# Side-chain replacements in a minibinder against a DUF2299 protein

Target, a DUF2299 domain-containing protein from the TACK group: MNASRMRDNVERWLIHEGLKFEDIKNPENTFQILVKHAGPAGVPVEIFEPKAQQGVLVIGSKVNMKNNQIARYLGFSEDEKAKFEKKVADYCYTIQAINKNTTEDGKRKIGVYVVLDKEGNINQQELFDAMDRVSEMHEKTARFLMKTF

Starting minibinder, 68 residues: MSEKLKMAKNQGMLYLQAGDDPIKLYYKTAERFGISVEEIEKFLEEYKDKLTPKELLEKFIKFLEEKE

In silico complex, binder last:
């Protein structure tokens, strides 16, 4: 199945649910879509298909560290940063979230993801269940960060 | 494939897609599967320089599967 079919399905389902979204350019993905305000909490959710794993749909959300958290993180030693990264990864594991963290525009972001690997046989309900789960994981992770800092 | 193994595979895939070095991930994942530091170091020493990152991940997932 080519990327344009899966993207078209995701687009159609988002439109059907009345969600607004935008395309994000990322050369590592066949497509990447951002839904800026998903779920009751209005969290950002990204949806993409990796070029290296066509037929796989990844749904995720990046939790922004608050300014006071970033300031404290920047004051950490390398050992303290590593210990923090391990704590986050371990927490994400307990809530069954795939964790990948990034730094974007000087801000540390904690990414949480779910993967739908059904060889392109993904339906609307599965997408929205995954988006709901990612929204829950986002909020749980944000609360964890508040308790950790 | 168990949910635990699926998570390990998907975590590795996300790192490879991003072009990141997954070596630290292998240590953490091995710990979760009850694999000693000695065992994972032996695995990496044997395969790390012989396989591409994708091939290494595939081999690592099989290694984990055998431990379940």
């Amino acid at each position: 199945m080519n990327a344009s079919r899966m993207r078209d399905n995701v687009e159609r389902w988002l439109i059907h649910e009345g969600l607004k979204f935008e395309d994000i350019k990322n050369p590592e993905n066949t497509f990447q879509i951002l839904v800026k305000h998903a779920g009751p909490a209005g969290v950002p959710v990204e949806i993409f298909e990796p070029k290296a794993q066509q037929g796989v749909l990844v749904i995720g959300s990046k939790v922004n560290m608050k300014n006071n958290q970033i300031a404290r993180y920047l004051g950490f030693s390398e050992d303290e940063k590593a210990k923090f990264e391990k704590k986050v990864a371990d927490y994400c594991y307990t809530i069954q979230a795939i964790n990948k963290n990034t730094t974007e525009d000087g801000k540390r972001k904690i990414g949480v993801y779910v993967v739908l690997d059904k060889e392109g046989n993904i339906n609307q309900q599965e997408l929205f269940d995954a988006m709901d789960r990612v929204s829950e994981m986002h909020e749980k992770t944000a609360r964890f960060l508040m308790k950790t800092f | 494939m168990s949910e635990k193994l699926k998570m390990a595979k998907n975590q590795g895939m996300l790192y490879l897609q991003a072009g990141d070095d997954p070596i630290k991930l292998y240590y953490k994942t091995a710990e979760r599967f009850g694999i000693s530091v000695e065992e994972i170091e032996k695995f990496l020493e044997e395969y790390k320089d012989k396989l591409t990152p994708k091939e290494l991940l595939e081999k690592f997932i099989k290694f984990l599967e055998e431990k379940e």

The binder's first helix lay across target strands bearing F48, I98, K100, Y113 and V115, with loop residues Q53 and D117 alongside. Its second helix met a target helix presenting K86, A89, D90 and Y93.

All structures and binding changes described here were computed predictions, not measurements. Each mutant was made from the best design so far, called the baseline, and compared with it.

## R32G

Binder R32, in helix 2, formed a salt bridge with target D90 and packed against Y93. Versus the baseline, the R32G mutant was predicted to be the weaker binder. It had no reliable modelled pose, but glycine presumably gave up both contacts and may also have loosened the helix.

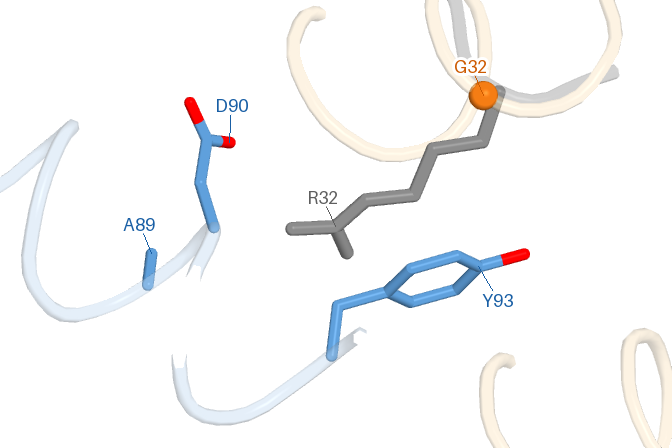
R32G beside target A89, D90 and Y93, with the old side chain in gray, the new in orange and target residues in blue. In every panel, a dashed line is a polar contact in that particular model; only those that persist from model to model count as bonds in the text.

## K4R

Binder K4, early in helix 1, only grazed target Y93. The K4R mutant kept its predicted affinity and was not adopted. Arginine likewise just brushed Y93, while binder Q17 gained contact with target E28. Exchanging positive side chains at so marginal a contact apparently mattered little.

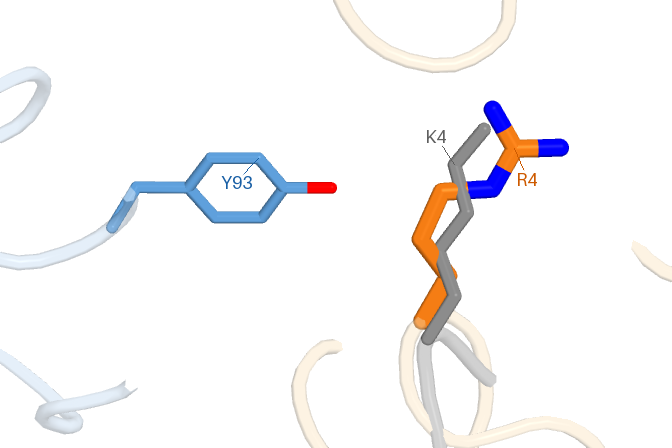
K4R next to target Y93.

## M13A

Binder M13, in helix 1, rested against target Q53 and V115. The M13A mutant was computed to bind the target worse. Its placement was uncertain, but alanine was probably too short to cover the surface that methionine had reached.

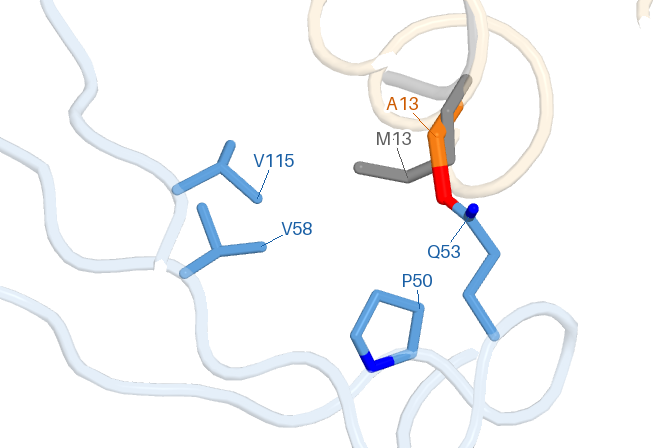
M13A among target P50, Q53, V58 and V115.

## K9N/Q11R/Y15E/R32Q

In helix 1, binder K9 paired with target D117, Q11 touched I98 and hydrogen-bonded to the N99 backbone, and Y15 lay against K100. Binder R32 engaged D90 and Y93. Had K9N/Q11R/Y15E/R32Q been adopted, the target would have been held more weakly, according to the prediction. No dependable pose emerged. Removing the charges behind the salt bridges was a plausible cost, although no single replacement could be blamed.

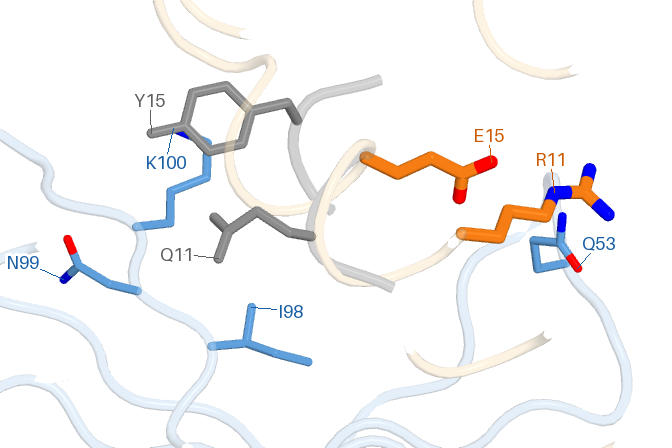
Y15E and Q11R, laid onto the earlier design's pose, with target Q53, I98, N99 and K100.

## E31V

Binder E31, in helix 2, made a salt bridge with target K86. Against the baseline, E31V was expected to be the weaker binder. Its contacts could not be assigned with confidence. Valine cannot pair with lysine, and its branched side chain suits helices less well, so either effect may have contributed.

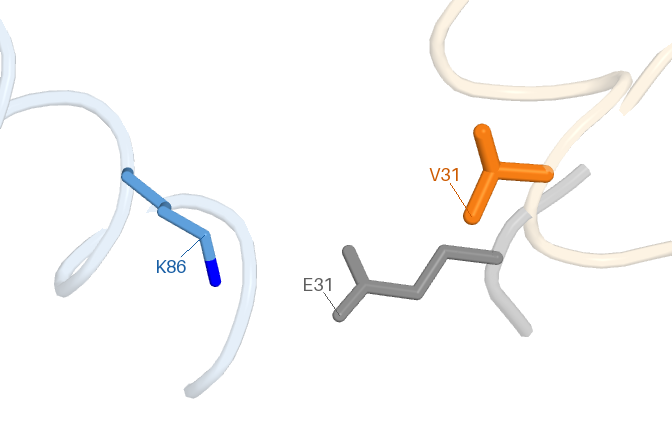
E31V beside target K86.

## Y15T/R32N

Binder Y15 leaned on target K100, and R32 on D90 and Y93. The Y15T/R32N mutant lost predicted affinity and could not be placed reliably. Both shorter side chains may have fallen out of reach of their partners. The starting design remained the baseline.

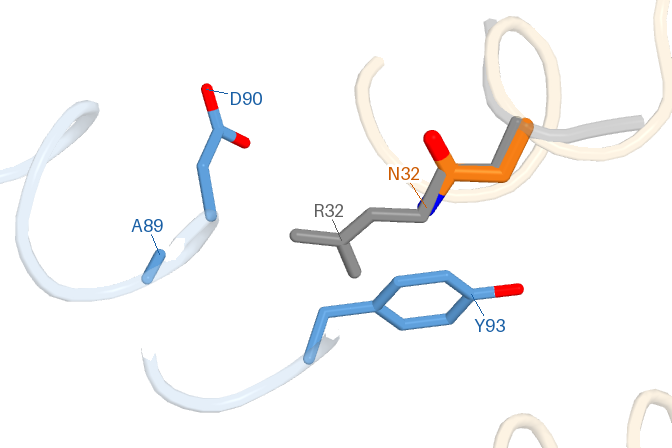
R32N with target A89, D90 and Y93.

## K28I

Binder K28, in helix 2, packed against target A89. The K28I mutant was predicted to bind the target better and became the baseline.

Isoleucine made only glancing contact with A89. Elsewhere, binder L14 gained a backbone hydrogen bond to target K100, but K9 lost its salt bridge with D117 and E31 came near the like-charged D90. These mixed changes did not clearly explain the gain. Removing a positive charge near target K86 may have helped.

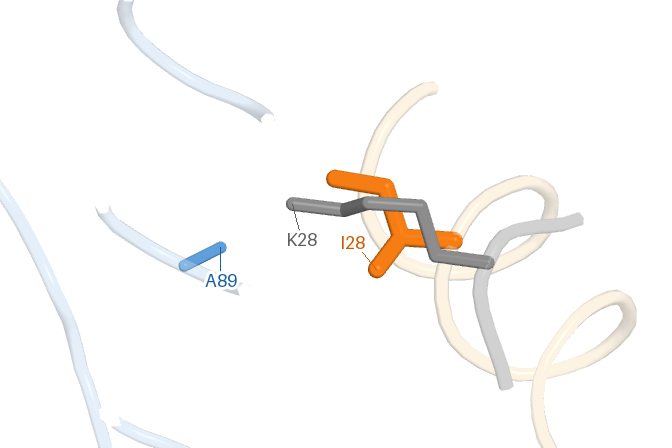
K28I next to target A89.

## L14M

Binder L14, in helix 1, sat among target F48, V58, I98 and Y113, its backbone hydrogen-bonded to K100. With L14M, the target was expected to be held about equally tightly, so leucine stayed. Methionine retained F48, I98 and Y113 but lacked the V58 contact and the hydrogen bond. This nonpolar patch seemed to tolerate another hydrophobic side chain of similar size.

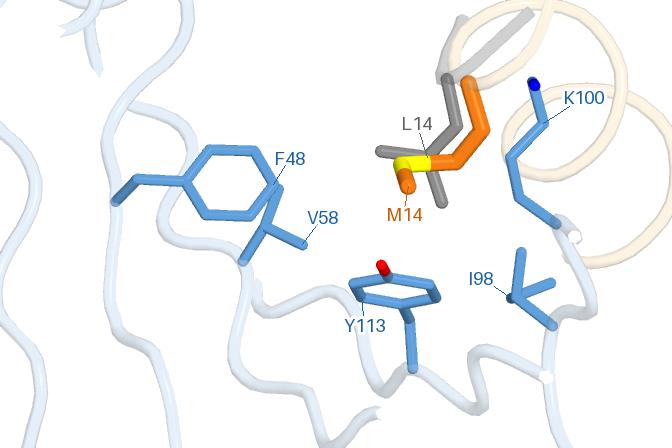
L14M among target F48, V58, I98, K100 and Y113.

## M13I/A18V

Binder M13 contacted target Q53 and V115, while A18, late in helix 1, skimmed E28 and K100. Versus the baseline, M13I/A18V was predicted to be an equally good binder and was not carried forward. I13 kept only Q53, whereas V18 packed against E28 and made a backbone hydrogen bond to it. Binder K9 regained target D117, and E31 no longer lay close to D90. Gains and losses may have cancelled.

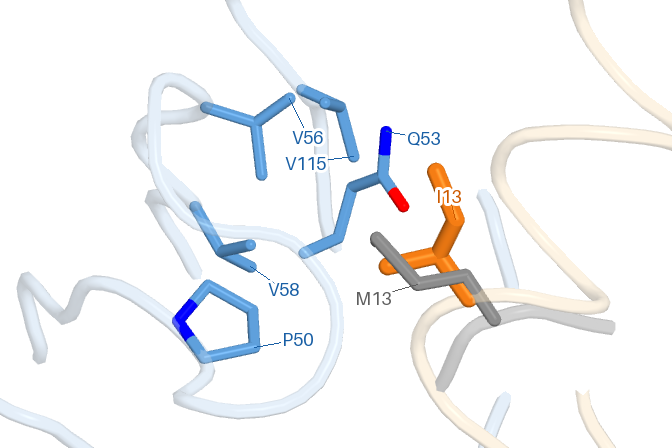
M13I with target P50, Q53, V56, V58 and V115.

## M13F/R32P

Binder M13 lay on target Q53 and V115. R32 engaged D90 and Y93 and, in this baseline, also hydrogen-bonded to the target's A89 backbone. The M13F/R32P mutant suffered a large loss of predicted affinity, leaving no trustworthy pose. Proline lacks the backbone amide hydrogen that a helix needs, making it a likely culprit, but its effect was not separated from that of phenylalanine.

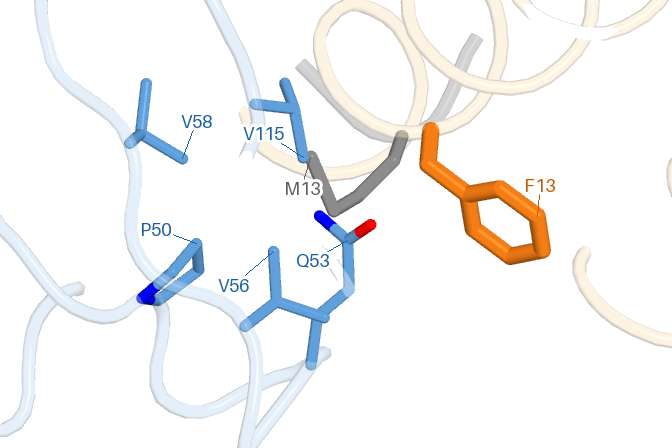
M13F with target P50, Q53, V56, V58 and V115.

## M7E

Binder M7, in helix 1, nestled against target Y93, Q96, A97 and I98. The M7E mutant was computed to bind the target far worse. Although its pose was uncertain, the likely penalty was moving a carboxylate out of water into a site where none of these neighbours offered a positive charge.

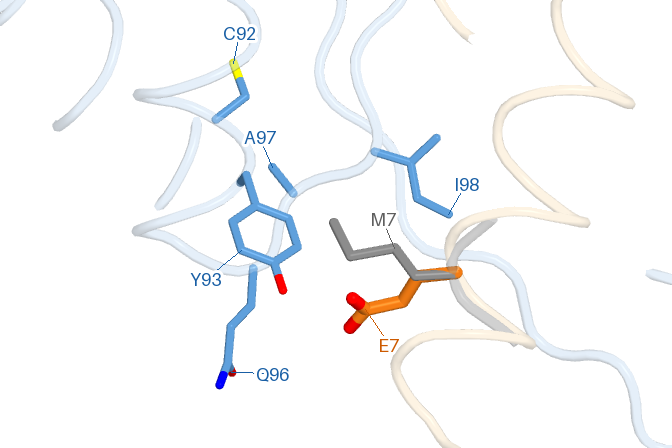
M7E among target C92, Y93, Q96, A97 and I98.

## Q11R/A18L/E31W/R32Y

Binder Q11 met target I98 and the N99 backbone, and A18 grazed E28 and K100. In helix 2, E31 paired with target K86 near D90, and R32 engaged A89, D90 and Y93. Adopting Q11R/A18L/E31W/R32Y was predicted to leave the target held far more weakly. No reliable contacts were available. Lost salt bridges and added bulk were both possible causes, as was disturbing the hydrogen bond to N99.

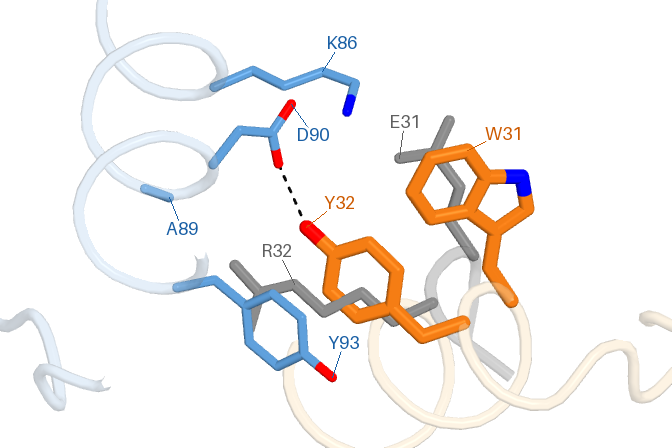
R32Y and E31W beside target K86, A89, D90 and Y93.

## Q17D

Binder Q17, late in helix 1, hydrogen-bonded to target N29. Versus the baseline, Q17D was predicted to be much the stronger binder, and it was carried forward with K28I.

Aspartate changed partners, packing against target P50 and Q53 and hydrogen-bonding to Q53. Binder loop residue D20 gained packing against target K100, although L14 lost its F48 contact and its backbone bond to K100. The shorter side chain, a good hydrogen-bond acceptor, probably fitted the Q53 loop better.

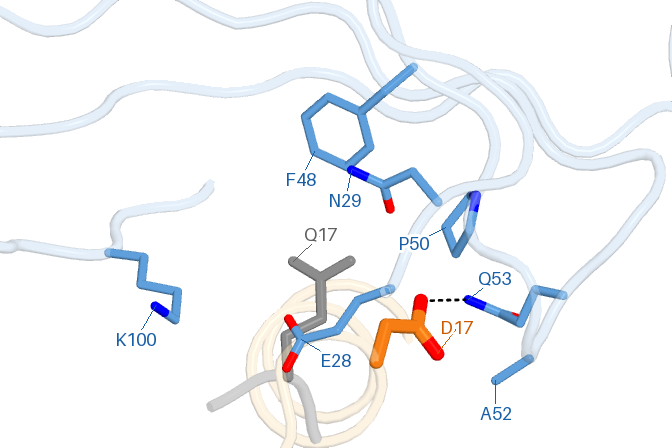
Q17D with target residues including N29, P50, Q53 and K100.

## N10I

Binder N10, in helix 1, packed against target I98 and V115. The N10I mutant kept its predicted affinity, and the baseline stood. Isoleucine touched the same residues while nearby packing shifted: binder M7 traded target Y93 and A97 for I98, L14 traded I98 for F48, and M13 gained P50. Greater hydrophobicity here apparently brought no net benefit.

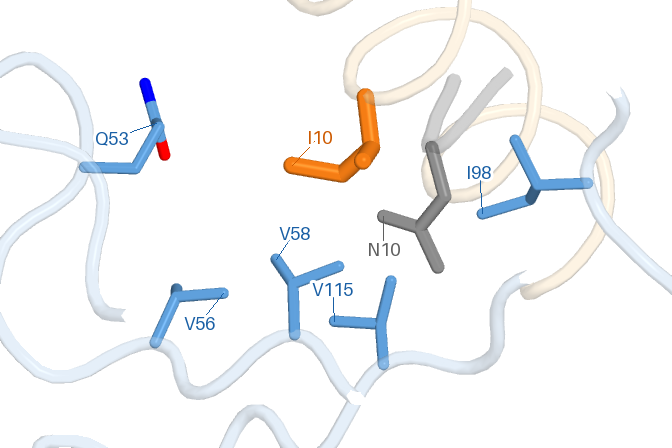
N10I among target Q53, V56, V58, I98 and V115.

## M13F/R32Y

Binder M13 now rested on target Q53, while R32 still engaged the A89 backbone, D90 and Y93. The M13F/R32Y mutant was modelled as binding the target worse. F13 kept Q53, but Y32 kept only Y93. Binder L14 also lost target I98, although I28 settled against A89 and E31 was no longer near D90. Losing arginine's polar bonds was a plausible cause, though phenylalanine may have shared the blame.

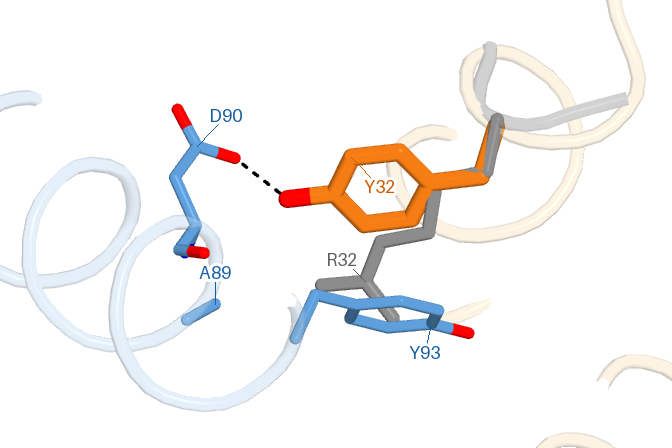
R32Y beside target A89, D90 and Y93.

## M7H/R32W

Binder M7 touched target Y93, Q96 and A97, and R32 bonded to A89 and D90 while lying against Y93. With M7H/R32W, the target was expected to be held more tightly, and both replacements entered the baseline.

H7 packed against Y93, A97 and I98. W32 covered A89 and Y93 and hydrogen-bonded to D90, a bond that tyrosine had not made. Binder K4 and Q11 gained packing against target Y93 and N99, respectively, and L14 exchanged I98 for F48. Tryptophan's broad ring and NH donor may have suited this mixed surface, but neither replacement was tested alone.

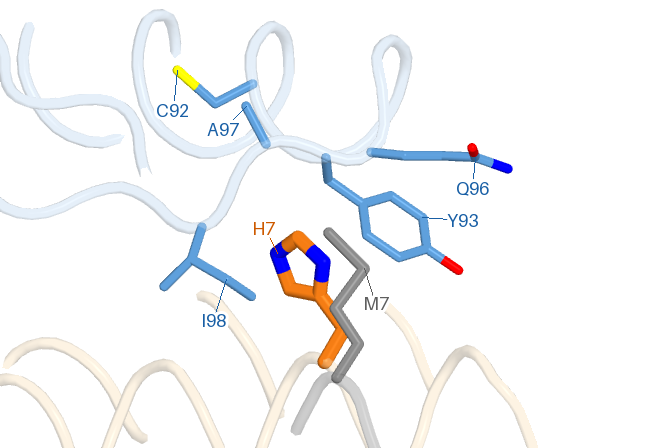
M7H among target C92, Y93, Q96, A97 and I98.

## H7Y/N10Q/Q11E/Y15F

Along binder helix 1, H7 touched target Y93, A97 and I98, N10 touched I98 and V115, Q11 met I98 and N99, and Y15 lay on K100. The H7Y/N10Q/Q11E/Y15F mutant showed a steep fall in predicted affinity.

Y7 added contact with Q96 and a hydrogen bond to the A97 backbone, and Q10 and F15 kept their partners. E11, however, retained only I98, and binder D20 lost its packing against K100. Glutamate cannot donate a hydrogen bond as glutamine can, so loss of the N99 backbone bond was a reasonable but unproven explanation.

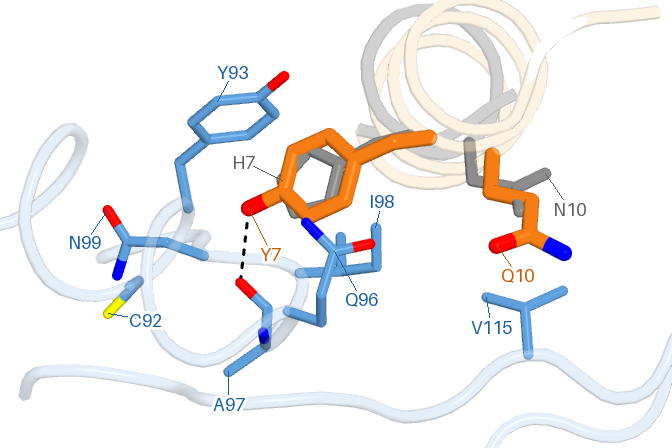
H7Y and N10Q with target residues including Y93, Q96, A97, I98 and V115.

## H7F/N10R/L16I/A18S

Binder H7 rested on target Y93, A97 and I98, and N10 on I98 and V115. Further along helix 1, L16 had no consistent partner and A18 brushed target E28 and K100. The H7F/N10R/L16I/A18S mutant was predicted to bind the target better and became the baseline.

F7 kept histidine's contacts and added Q96. R10 retained I98 and V115 while reaching D117 to form a salt bridge, and S18 hydrogen-bonded to K100. I16 made no lasting contact, and binder Q11 lost packing against N99 but kept its hydrogen bond. Fuller packing and the new polar bonds probably helped, in unknown shares.

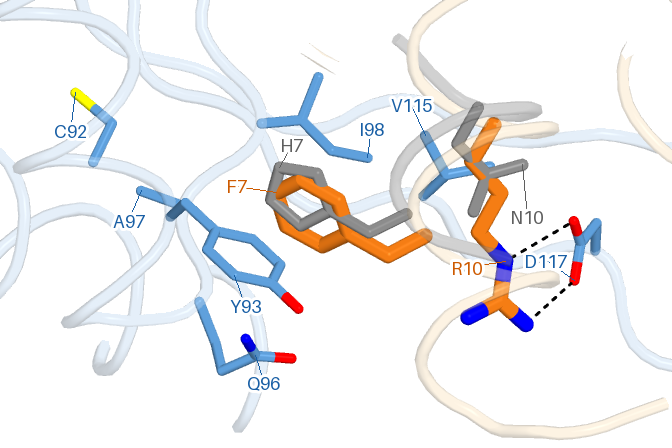
H7F and N10R with target residues including Y93, Q96, I98, V115 and D117.

## L14K

Binder L14 packed against target F48, K100 and Y113. Versus the baseline, L14K was predicted to be a far weaker binder and was set aside. It could not be positioned with confidence. Lysine would presumably have buried a charge in a largely nonpolar patch, beside the already positive K100.

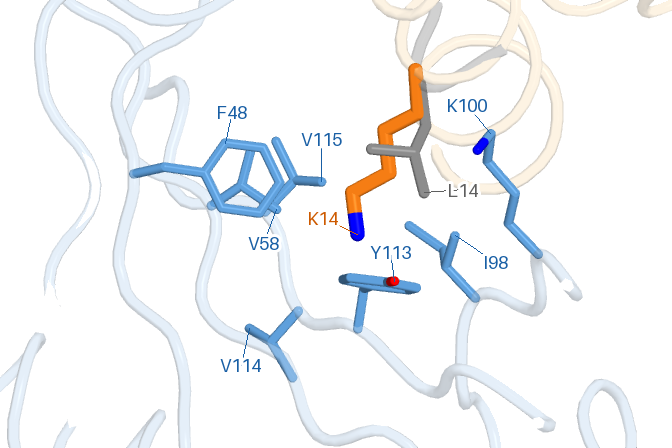
L14K, laid onto the earlier design's pose, with target residues including F48, V58, I98, K100 and Y113.

## The resulting design and what the target favored

The best design overall was: MSEKLKFAKRQGMLYIDSGDDPIKLYYITAEWFGISVEEIEKFLEEYKDKLTPKELLEKFIKFLEEKE

It carried M7F/N10R/L16I/Q17D/A18S/K28I/R32W relative to the start and was predicted to bind far better, with a confidently modelled interface.

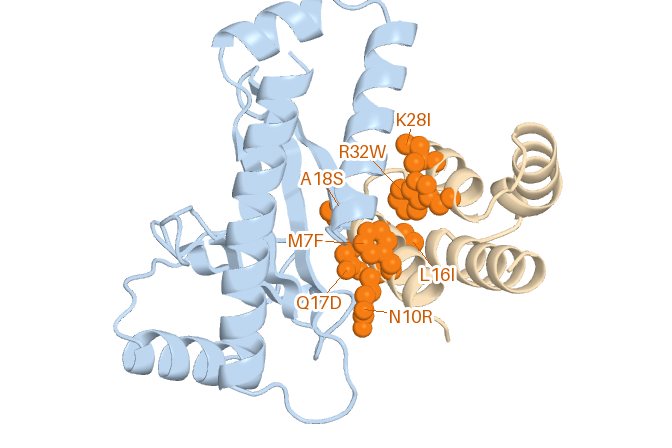
The whole final complex, with the target in pale blue, the binder in pale orange and side chains that differ from the start as orange spheres.

In binder helix 1, the predictions favored uncharged packing residues at position 7, against target Y93 and I98, and at position 14, against F48 and Y113. Methionine, histidine and phenylalanine each served at 7, and leucine or methionine at 14. Position 13 appeared to need more bulk than alanine. Among polar contacts, aspartate at 17, bonded to target Q53, gave the largest predicted gain from a single replacement. Glutamine at 11 for the target's N99 backbone, arginine at 10 for D117 and serine at 18 for K100 were supported only by combined mutants.

In helix 2, the predictions favored isoleucine at 28, glutamate at 31 opposite target K86, and a side chain at 32 that could both cover Y93 and bond to D90, as arginine and tryptophan did. They disfavored glutamate at 7 and lysine at 14 strongly, and also alanine at 13, valine at 31 and glycine at 32. Every combination that replaced Q11, or put anything but tryptophan in place of R32, was also predicted to bind more weakly.